# Shaping a minibinder against a winged helix-turn-helix domain

The target, a winged helix-turn-helix domain-containing protein from Micrococcaceae: MSESLTQTARILKPLKTNGSATNRELNRICFRFSARIHDLRREGWDILSVREKDGLWVFYLKGHRDDQGKAA

The starting binder, 89 residues long: SILKSLERYIELLLKDKEEGIKAGKEFLKEFPENGEYPSELEPYFLDLRMFADFLNSSMPSDEEINEMFRENLREALKEVREKIREAEQ

Modelled complex:
């Protein structure tokens, strides 16, 4: 049982549910969520990192490589 | 090397607040977001950028959030140092 796979699923859930999540929300789920974002990107998830202001960052789930071309 | 630079910036960010703010500004200048970097180093760049932005934010005195970022960087530093050791074999 891999701890990183479990944390990856925990990070992906709010991204799929809400379309986005802030760095503060993701940090409440797990430490070093940055590594989990990288893991998700390697798995084919298209995640956009957007710098806002005052240290706030928002991560948008844009889709998955296998679903490319399905929605506009 | 990029790994040596990441190690040094993480060390500086983890020092005191004044050194961290200065290091964060220099890091963003040396490694702009629109640059091309090895994909396996992406998490470290993200960790560094987020803390640098936090240190310059209107909320830099929030100790719980500060410690959360610092804990993330302590783990990143361990990984970067290990990668450096492996690369130097």
């Amino acid at each position: 049982m891999s701890e990183s796979l479990t944390q990856t699923a925990r990070i992906l859930k709010p991204l799929k549910t809400n379309g986005s999540a802030t760095n503060r929300e993701l940090n409440r789920i797990c430490f070093r969520f940055s590594a989990r974002i990288h893991d998700l990107r390697r798995e084919g998830w298209d995640i956009l990192s957007v710098r806002e202001k005052d240290g706030l960052w928002v991560f948008y789930l844009k889709g998955h490589r296998d679903d490319q071309g399905k929605a506009a | 090397s990029i790994l040596k630079s990441l190690e040094r910036y993480i060390e500086l960010l983890l020092k005191d607040k004044e050194e961290g703010i200065k290091a964060g500004k220099e890091f963003l200048k040396e490694f702009p977001e629109n640059g091309e970097y090895p994909s396996e180093l992406e998490p470290y760049f993200l960790d560094l950028r987020m803390f640098a932005d936090f240190l310059n934010s209107s909320m830099p005195s929030d100790e719980e959030i500060n410690e959360m970022f610092r804990e993330n960087l302590r783990e990143a530093l361990k990984e970067v140092r290990e990668k450096i050791r492996e690369a130097e074999q």

Binder helix 3 lay across the target's S34, H38 and W57, while helix 4 ran past the target's N27 and R32. Acidic binder residues paired with the target's R32, R41 and R51. All structures here were modeled, so every effect on binding is a prediction, not a measurement.

Each design changed the binder and was compared with the current lead, initially the starting sequence.

## Along the two contact helices

We begin with E42D and N72W. In helix 3, E42 had hydrogen-bonded to target H38 and formed a salt bridge with target R41; in helix 4, N72 had hydrogen-bonded to target N27 and the R32 backbone. Predicted affinity fell. The shorter D42 only grazed H38, and W72 lay against target F31, R32 and F33. Lost polar bonds at either position could explain it.

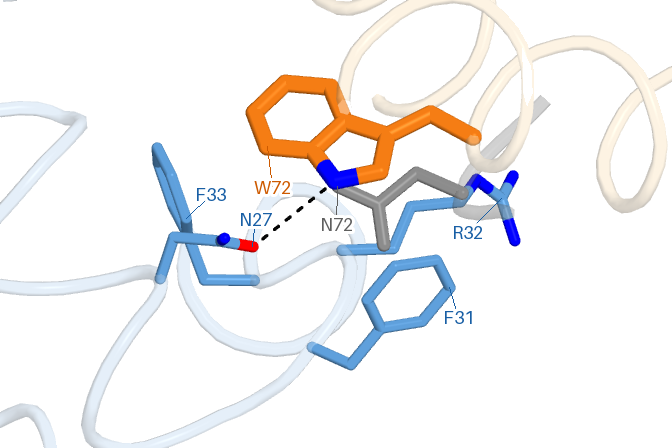
N72W beside target N27, F31, R32 and F33, with the old side chain gray, the new one orange and target residues blue. In every panel, a dashed line is a polar contact in that particular model; some don't hold up in repeat predictions, and the text doesn't count them.

P43G removed a helix 3 proline that rested on target S34, A35 and H38. This was expected to hurt. Glycine hardly reached the target, and probably sacrificed both surface contact and backbone rigidity.

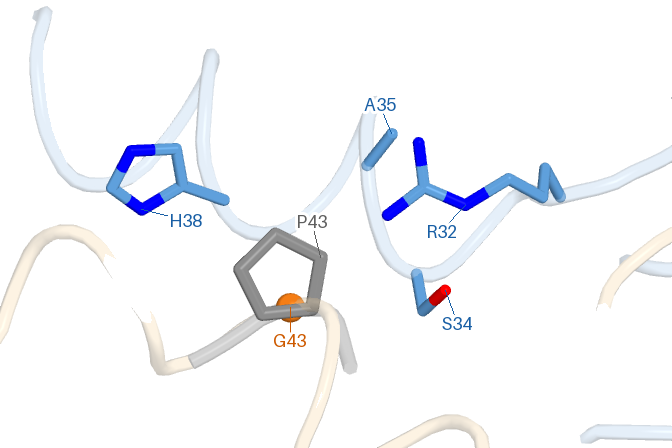
P43G with target R32, S34, A35 and H38.

Next came M68I, where the helix 4 methionine leaned on target N27. Predicted affinity rose, and this became the current lead. Isoleucine kept that contact, while binder N72 gained one with target F31. Perhaps the less flexible side chain settled more easily.

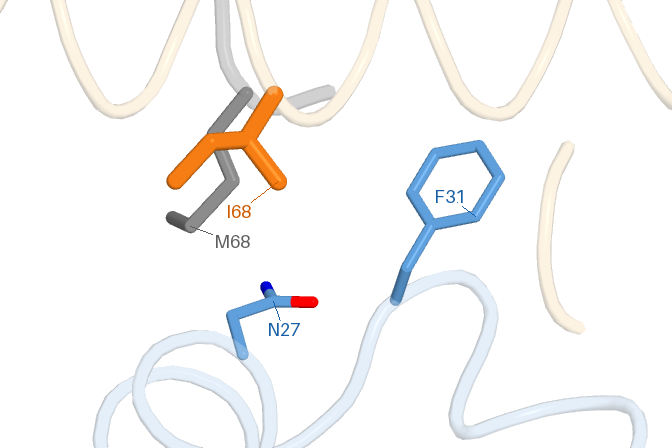
M68I near target N27 and F31.

S39F and M59Y came together. The helix 3 serine had just brushed target H38, and the loop methionine had no lasting contact. The pair was predicted to boost binding, and both were kept. F39 spread over target H38, R41 and R42, while Y59 reached target D54. Aromatic rings sit well against histidine and arginine, though neither swap was tested alone.

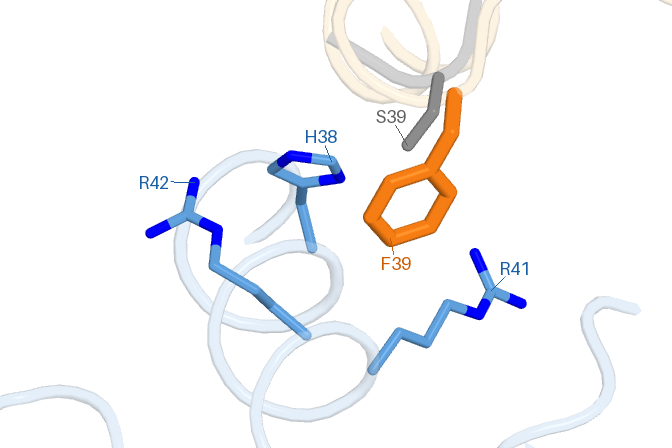
S39F with target H38, R41 and R42.

F54Y added a hydroxyl to a helix 3 ring that skimmed target G55. Predicted affinity held steady, so the current lead stayed. Tyrosine made the same faint contact, apparently finding no partner for its hydroxyl.

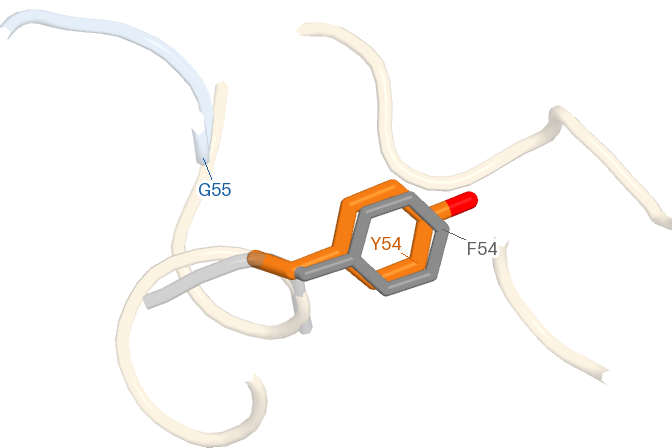
F54Y beside target G55.

Now consider S58D with A76E. The loop serine had hydrogen-bonded to target D54; the helix 4 alanine scarcely met target R32. Predicted binding was about the same, and neither was kept. D58 lost the hydrogen bond, while E76 formed a salt bridge with R32 and binder D47 lost its own. One acid may simply have replaced another.

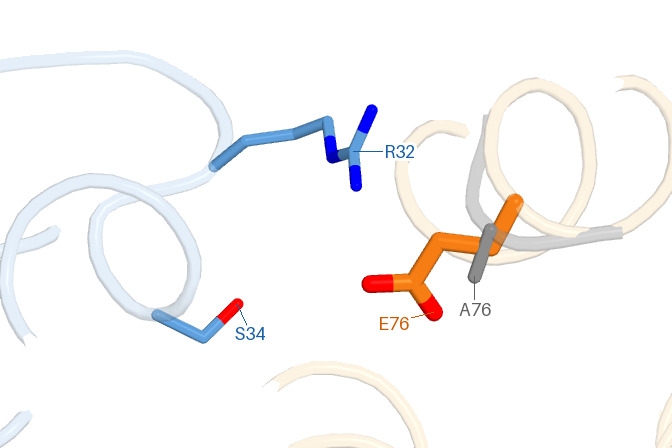
A76E with target R32 and S34.

L46N and F54L both changed helix 3, where L46 nestled against target S34, W57 and F59, and F54 skimmed target G55. Predicted affinity was far lower. N46 lost both aromatic partners, while L54 remained peripheral. A polar amide facing a hydrophobic patch is the likelier culprit, although the pairing leaves that unproven.

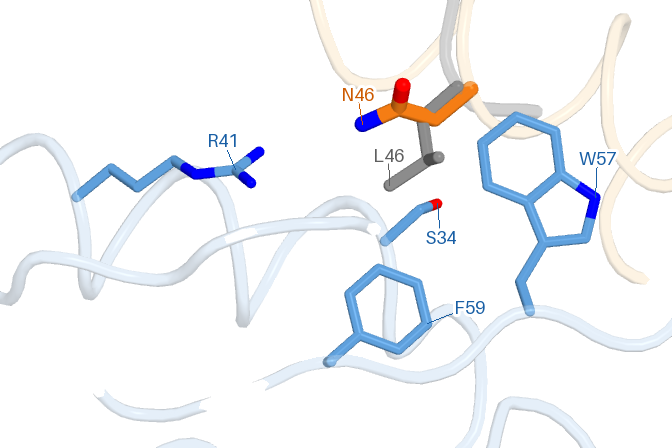
L46N with target S34, R41, W57 and F59.

## Helix 4 and the target's N23 to F31 stretch

I65V shortened a side chain that only brushed target R24. Predicted affinity did not shift, and isoleucine stayed. Valine brushed R24 too, suggesting that little depended on the missing carbon.

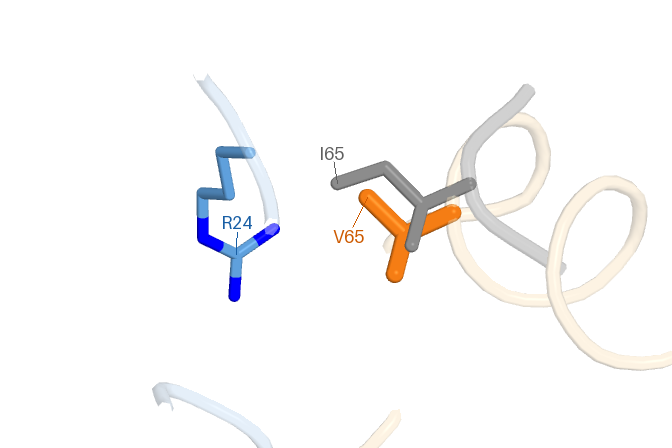
I65V near target R24.

E71Y replaced a glutamate lying against target F31. It was expected neither to help nor to hurt, and was dropped. Tyrosine kept the contact and binder I68 also reached F31, but pairing two rings brought no evident reward.

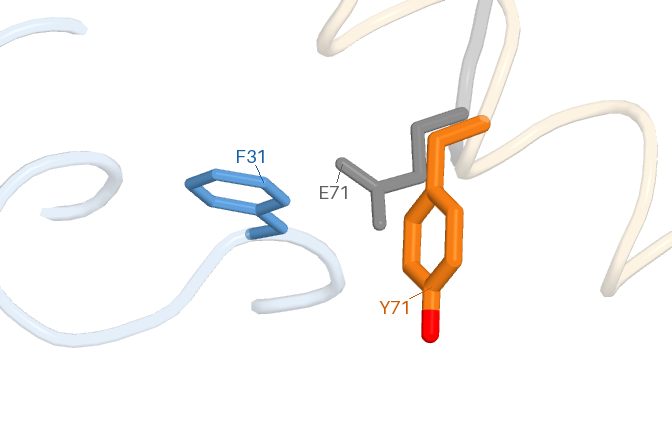
E71Y beside target F31.

I68M put methionine back where isoleucine rested on target N27. Predicted affinity was lower. Methionine still touched N27 and binder N72 gained a hydrogen bond to it, while binder Y59 lost target D54. The preference for isoleucine thus appeared in both directions, though local contacts did not explain it.

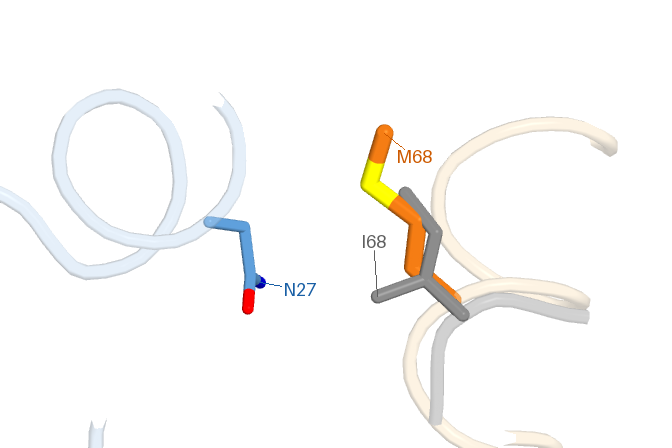
I68M beside target N27.

F69Y added a hydroxyl to a ring at the edge of contact with target N23. This was expected to help, and the design became the current lead. Y69 hydrogen-bonded to N23, and binder D53 and S58 gained hydrogen bonds to target W57 and D54, although two bonds to the target backbone disappeared. Unlike at binder position 54, the hydroxyl had a partner, which probably made the difference.

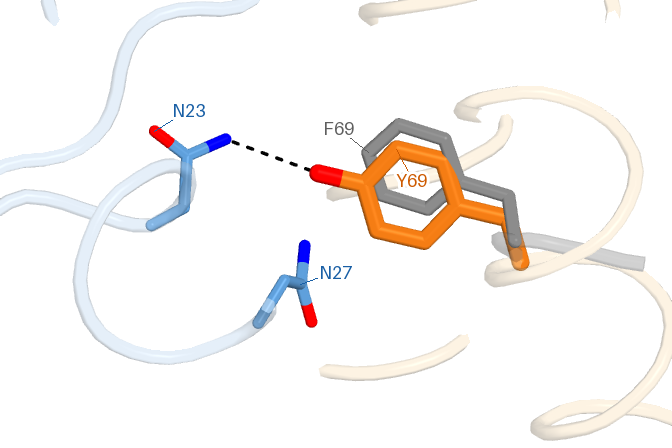
F69Y with target N23 and N27.

## Around the target's W57

M50I was paired with S58K. The helix 3 methionine had covered target F33 and W57, and the loop serine had hydrogen-bonded to target D54. Together they were predicted to diminish binding. I50 touched the same rings, while K58 lay against D54 without hydrogen bonds or a salt bridge. Either those lost bonds or isoleucine's branched shape could have been responsible.

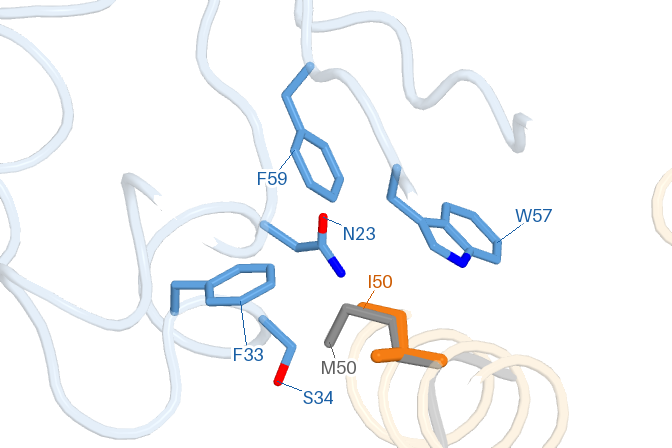
M50I with target N23, F33, S34, W57 and F59.

E33Q neutralized a loop glutamate resting on target R51. Predicted affinity was essentially unchanged, and the swap was left behind. Glutamine instead touched target W57 and hydrogen-bonded to the target's S49 backbone, apparently an even trade.

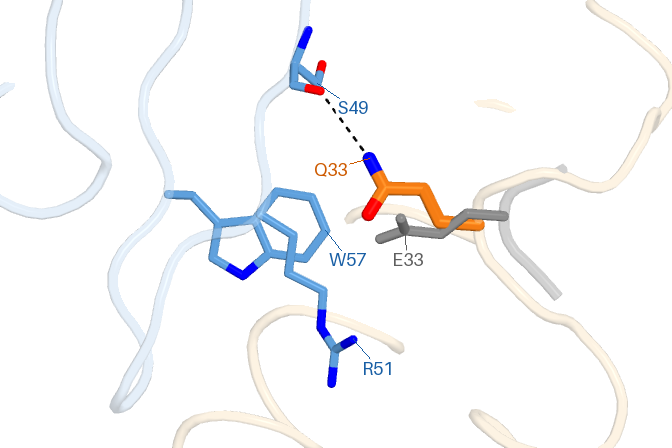
E33Q with target S49, R51 and W57.

## Helix 4, from the target's N23 to R32

E75Y replaced a glutamate that touched target F31 and formed a salt bridge with target R32. Predicted affinity stayed level, so glutamate remained. Tyrosine kept only the F31 contact; other acids nearby may have been enough for R32.

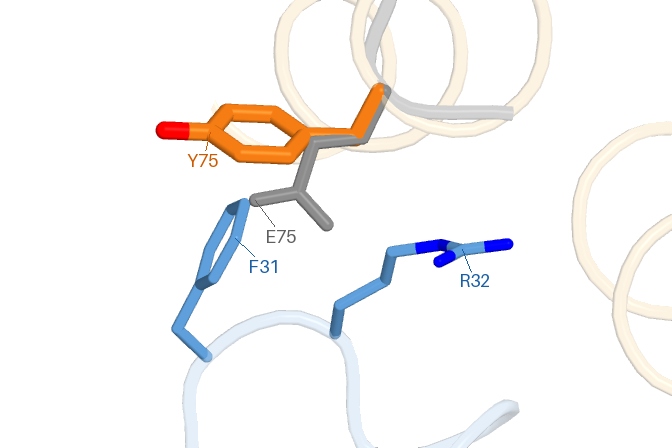
E75Y with target F31 and R32.

Y69S exchanged the tyrosine bonded to target N23 for a much smaller hydroxyl-bearing residue. Predicted affinity fell sharply. Serine made no stable target contact, and binder E75 lost its salt bridge with target R32. The ring seemed necessary to carry the hydroxyl to N23, and may also have supported the binder's own packing.

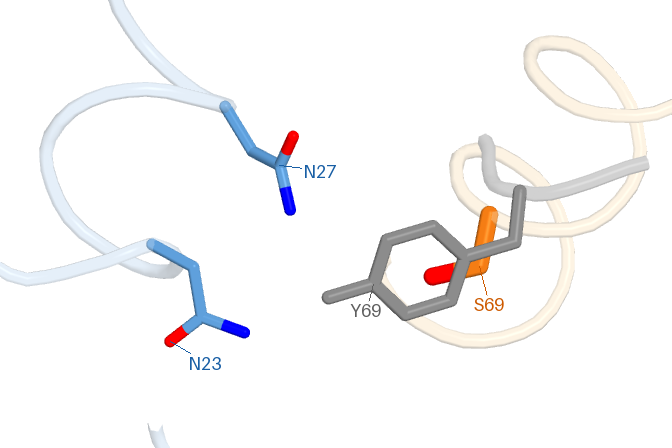
Y69S with target N23 and N27.

E79R reversed a charge that paired with target R32. Predicted binding was much the same, and the current lead stood. Arginine made no persistent contact, and binder E75 also lost its bridge to R32, suggesting that these outer charge pairs contributed little.

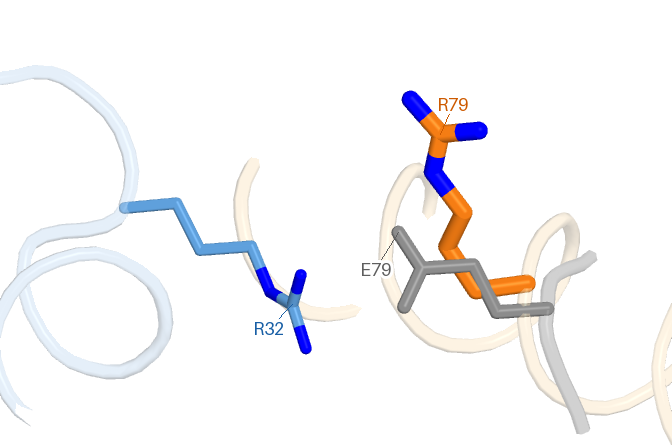
E79R near target R32.

A76F and E79D both faced target R32, which the alanine had grazed and the glutamate had bridged. Predicted affinity was lower. F76 pressed against R32 and D79 kept a salt bridge, but binder D47 and E75 lost theirs. The ring may have drawn R32 away from its partners, though the shorter acid could also have contributed.

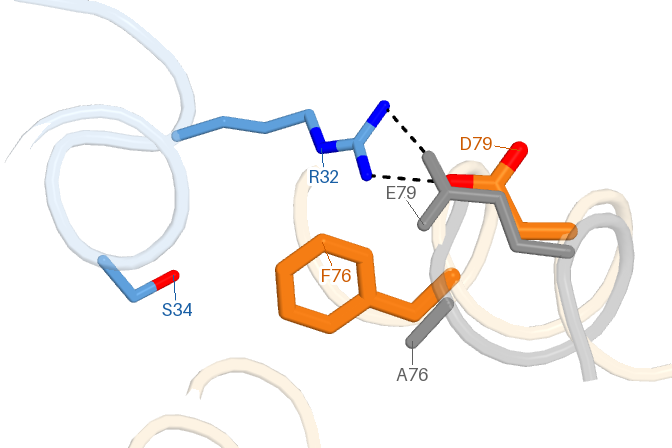
A76F and E79D with target R32 and S34.

## Helix 3 and the target's R51 to W57 hairpin

E40V and S57L introduced hydrophobic side chains. The helix 3 glutamate had skirted target H38, and the loop serine had sat against target D54. The pair was expected to hurt badly. V40 stayed marginal, L57 hardly met D54, and binder E42 and S58 lost their hydrogen bonds to H38 and D54. Leucine may have disturbed the loop, or valine, a poorer helix former, may have unsettled helix 3.

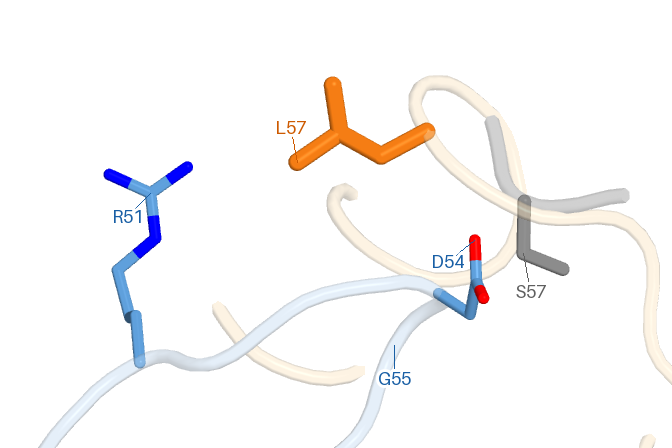
S57L with target R51, D54 and G55.

D53N removed the charge from an aspartate that formed a salt bridge with target R51 and hydrogen-bonded to target W57. Predicted affinity fell. Asparagine still touched R51 but made neither bond. Since the two side chains are similar in size, the carboxylate itself probably mattered.

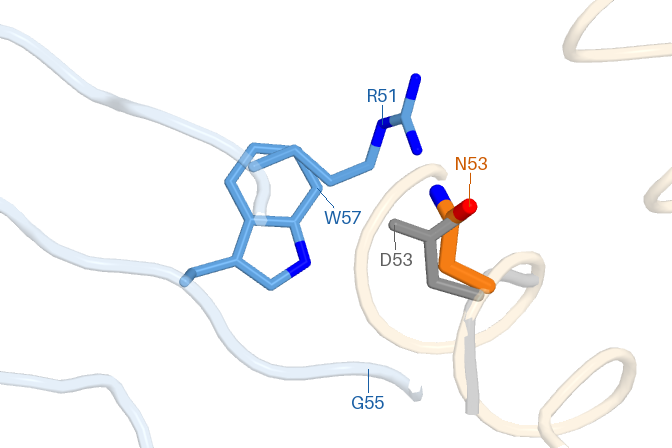
D53N with target R51, G55 and W57.

## What this target wants from a binder

The best design carried S39F, M59Y, M68I and F69Y. Its predicted affinity was far higher than the starting binder's, with a confidently modeled interface.

Its sequence: SILKSLERYIELLLKDKEEGIKAGKEFLKEFPENGEYPFELEPYFLDLRMFADFLNSSYPSDEEINEIYRENLREALKEVREKIREAEQ

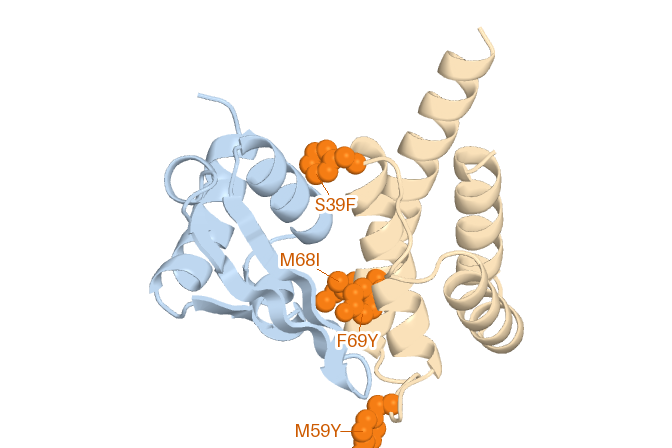
The final complex, with the target pale blue, the binder pale orange and side chains that differ from the start as orange spheres.

On binder helix 3, the predictions favored hydrophobic L46 and M50 over the target's aromatic patch of F33, W57 and F59, proline at 43 against target H38, and a charged D53 between target R51 and W57. They also supported F39 and E42 facing target H38 and R41, and small polar serines at 57 and 58 beside target D54. Apart from P43 and D53, that evidence came from paired swaps. Binder Y59 arrived with F39, but its contact did not persist in the final model.

On helix 4, they favored isoleucine at 68 against target N27 and tyrosine at 69, long enough to hydrogen-bond to target N23. Binder D47 supplied an acid for target R32, while positions 33, 65, 71, 75 and 79 each tolerated the single swap tried.

The predictions argued against glycine at 43, serine at 69 and asparagine at 53 and, less directly, against a polar residue at 46 or bulky ones at 57, 72 and 76. An added ring or hydroxyl was not enough by itself: gains in predicted binding tended to come where it found a partner and left most of the surrounding bonds intact.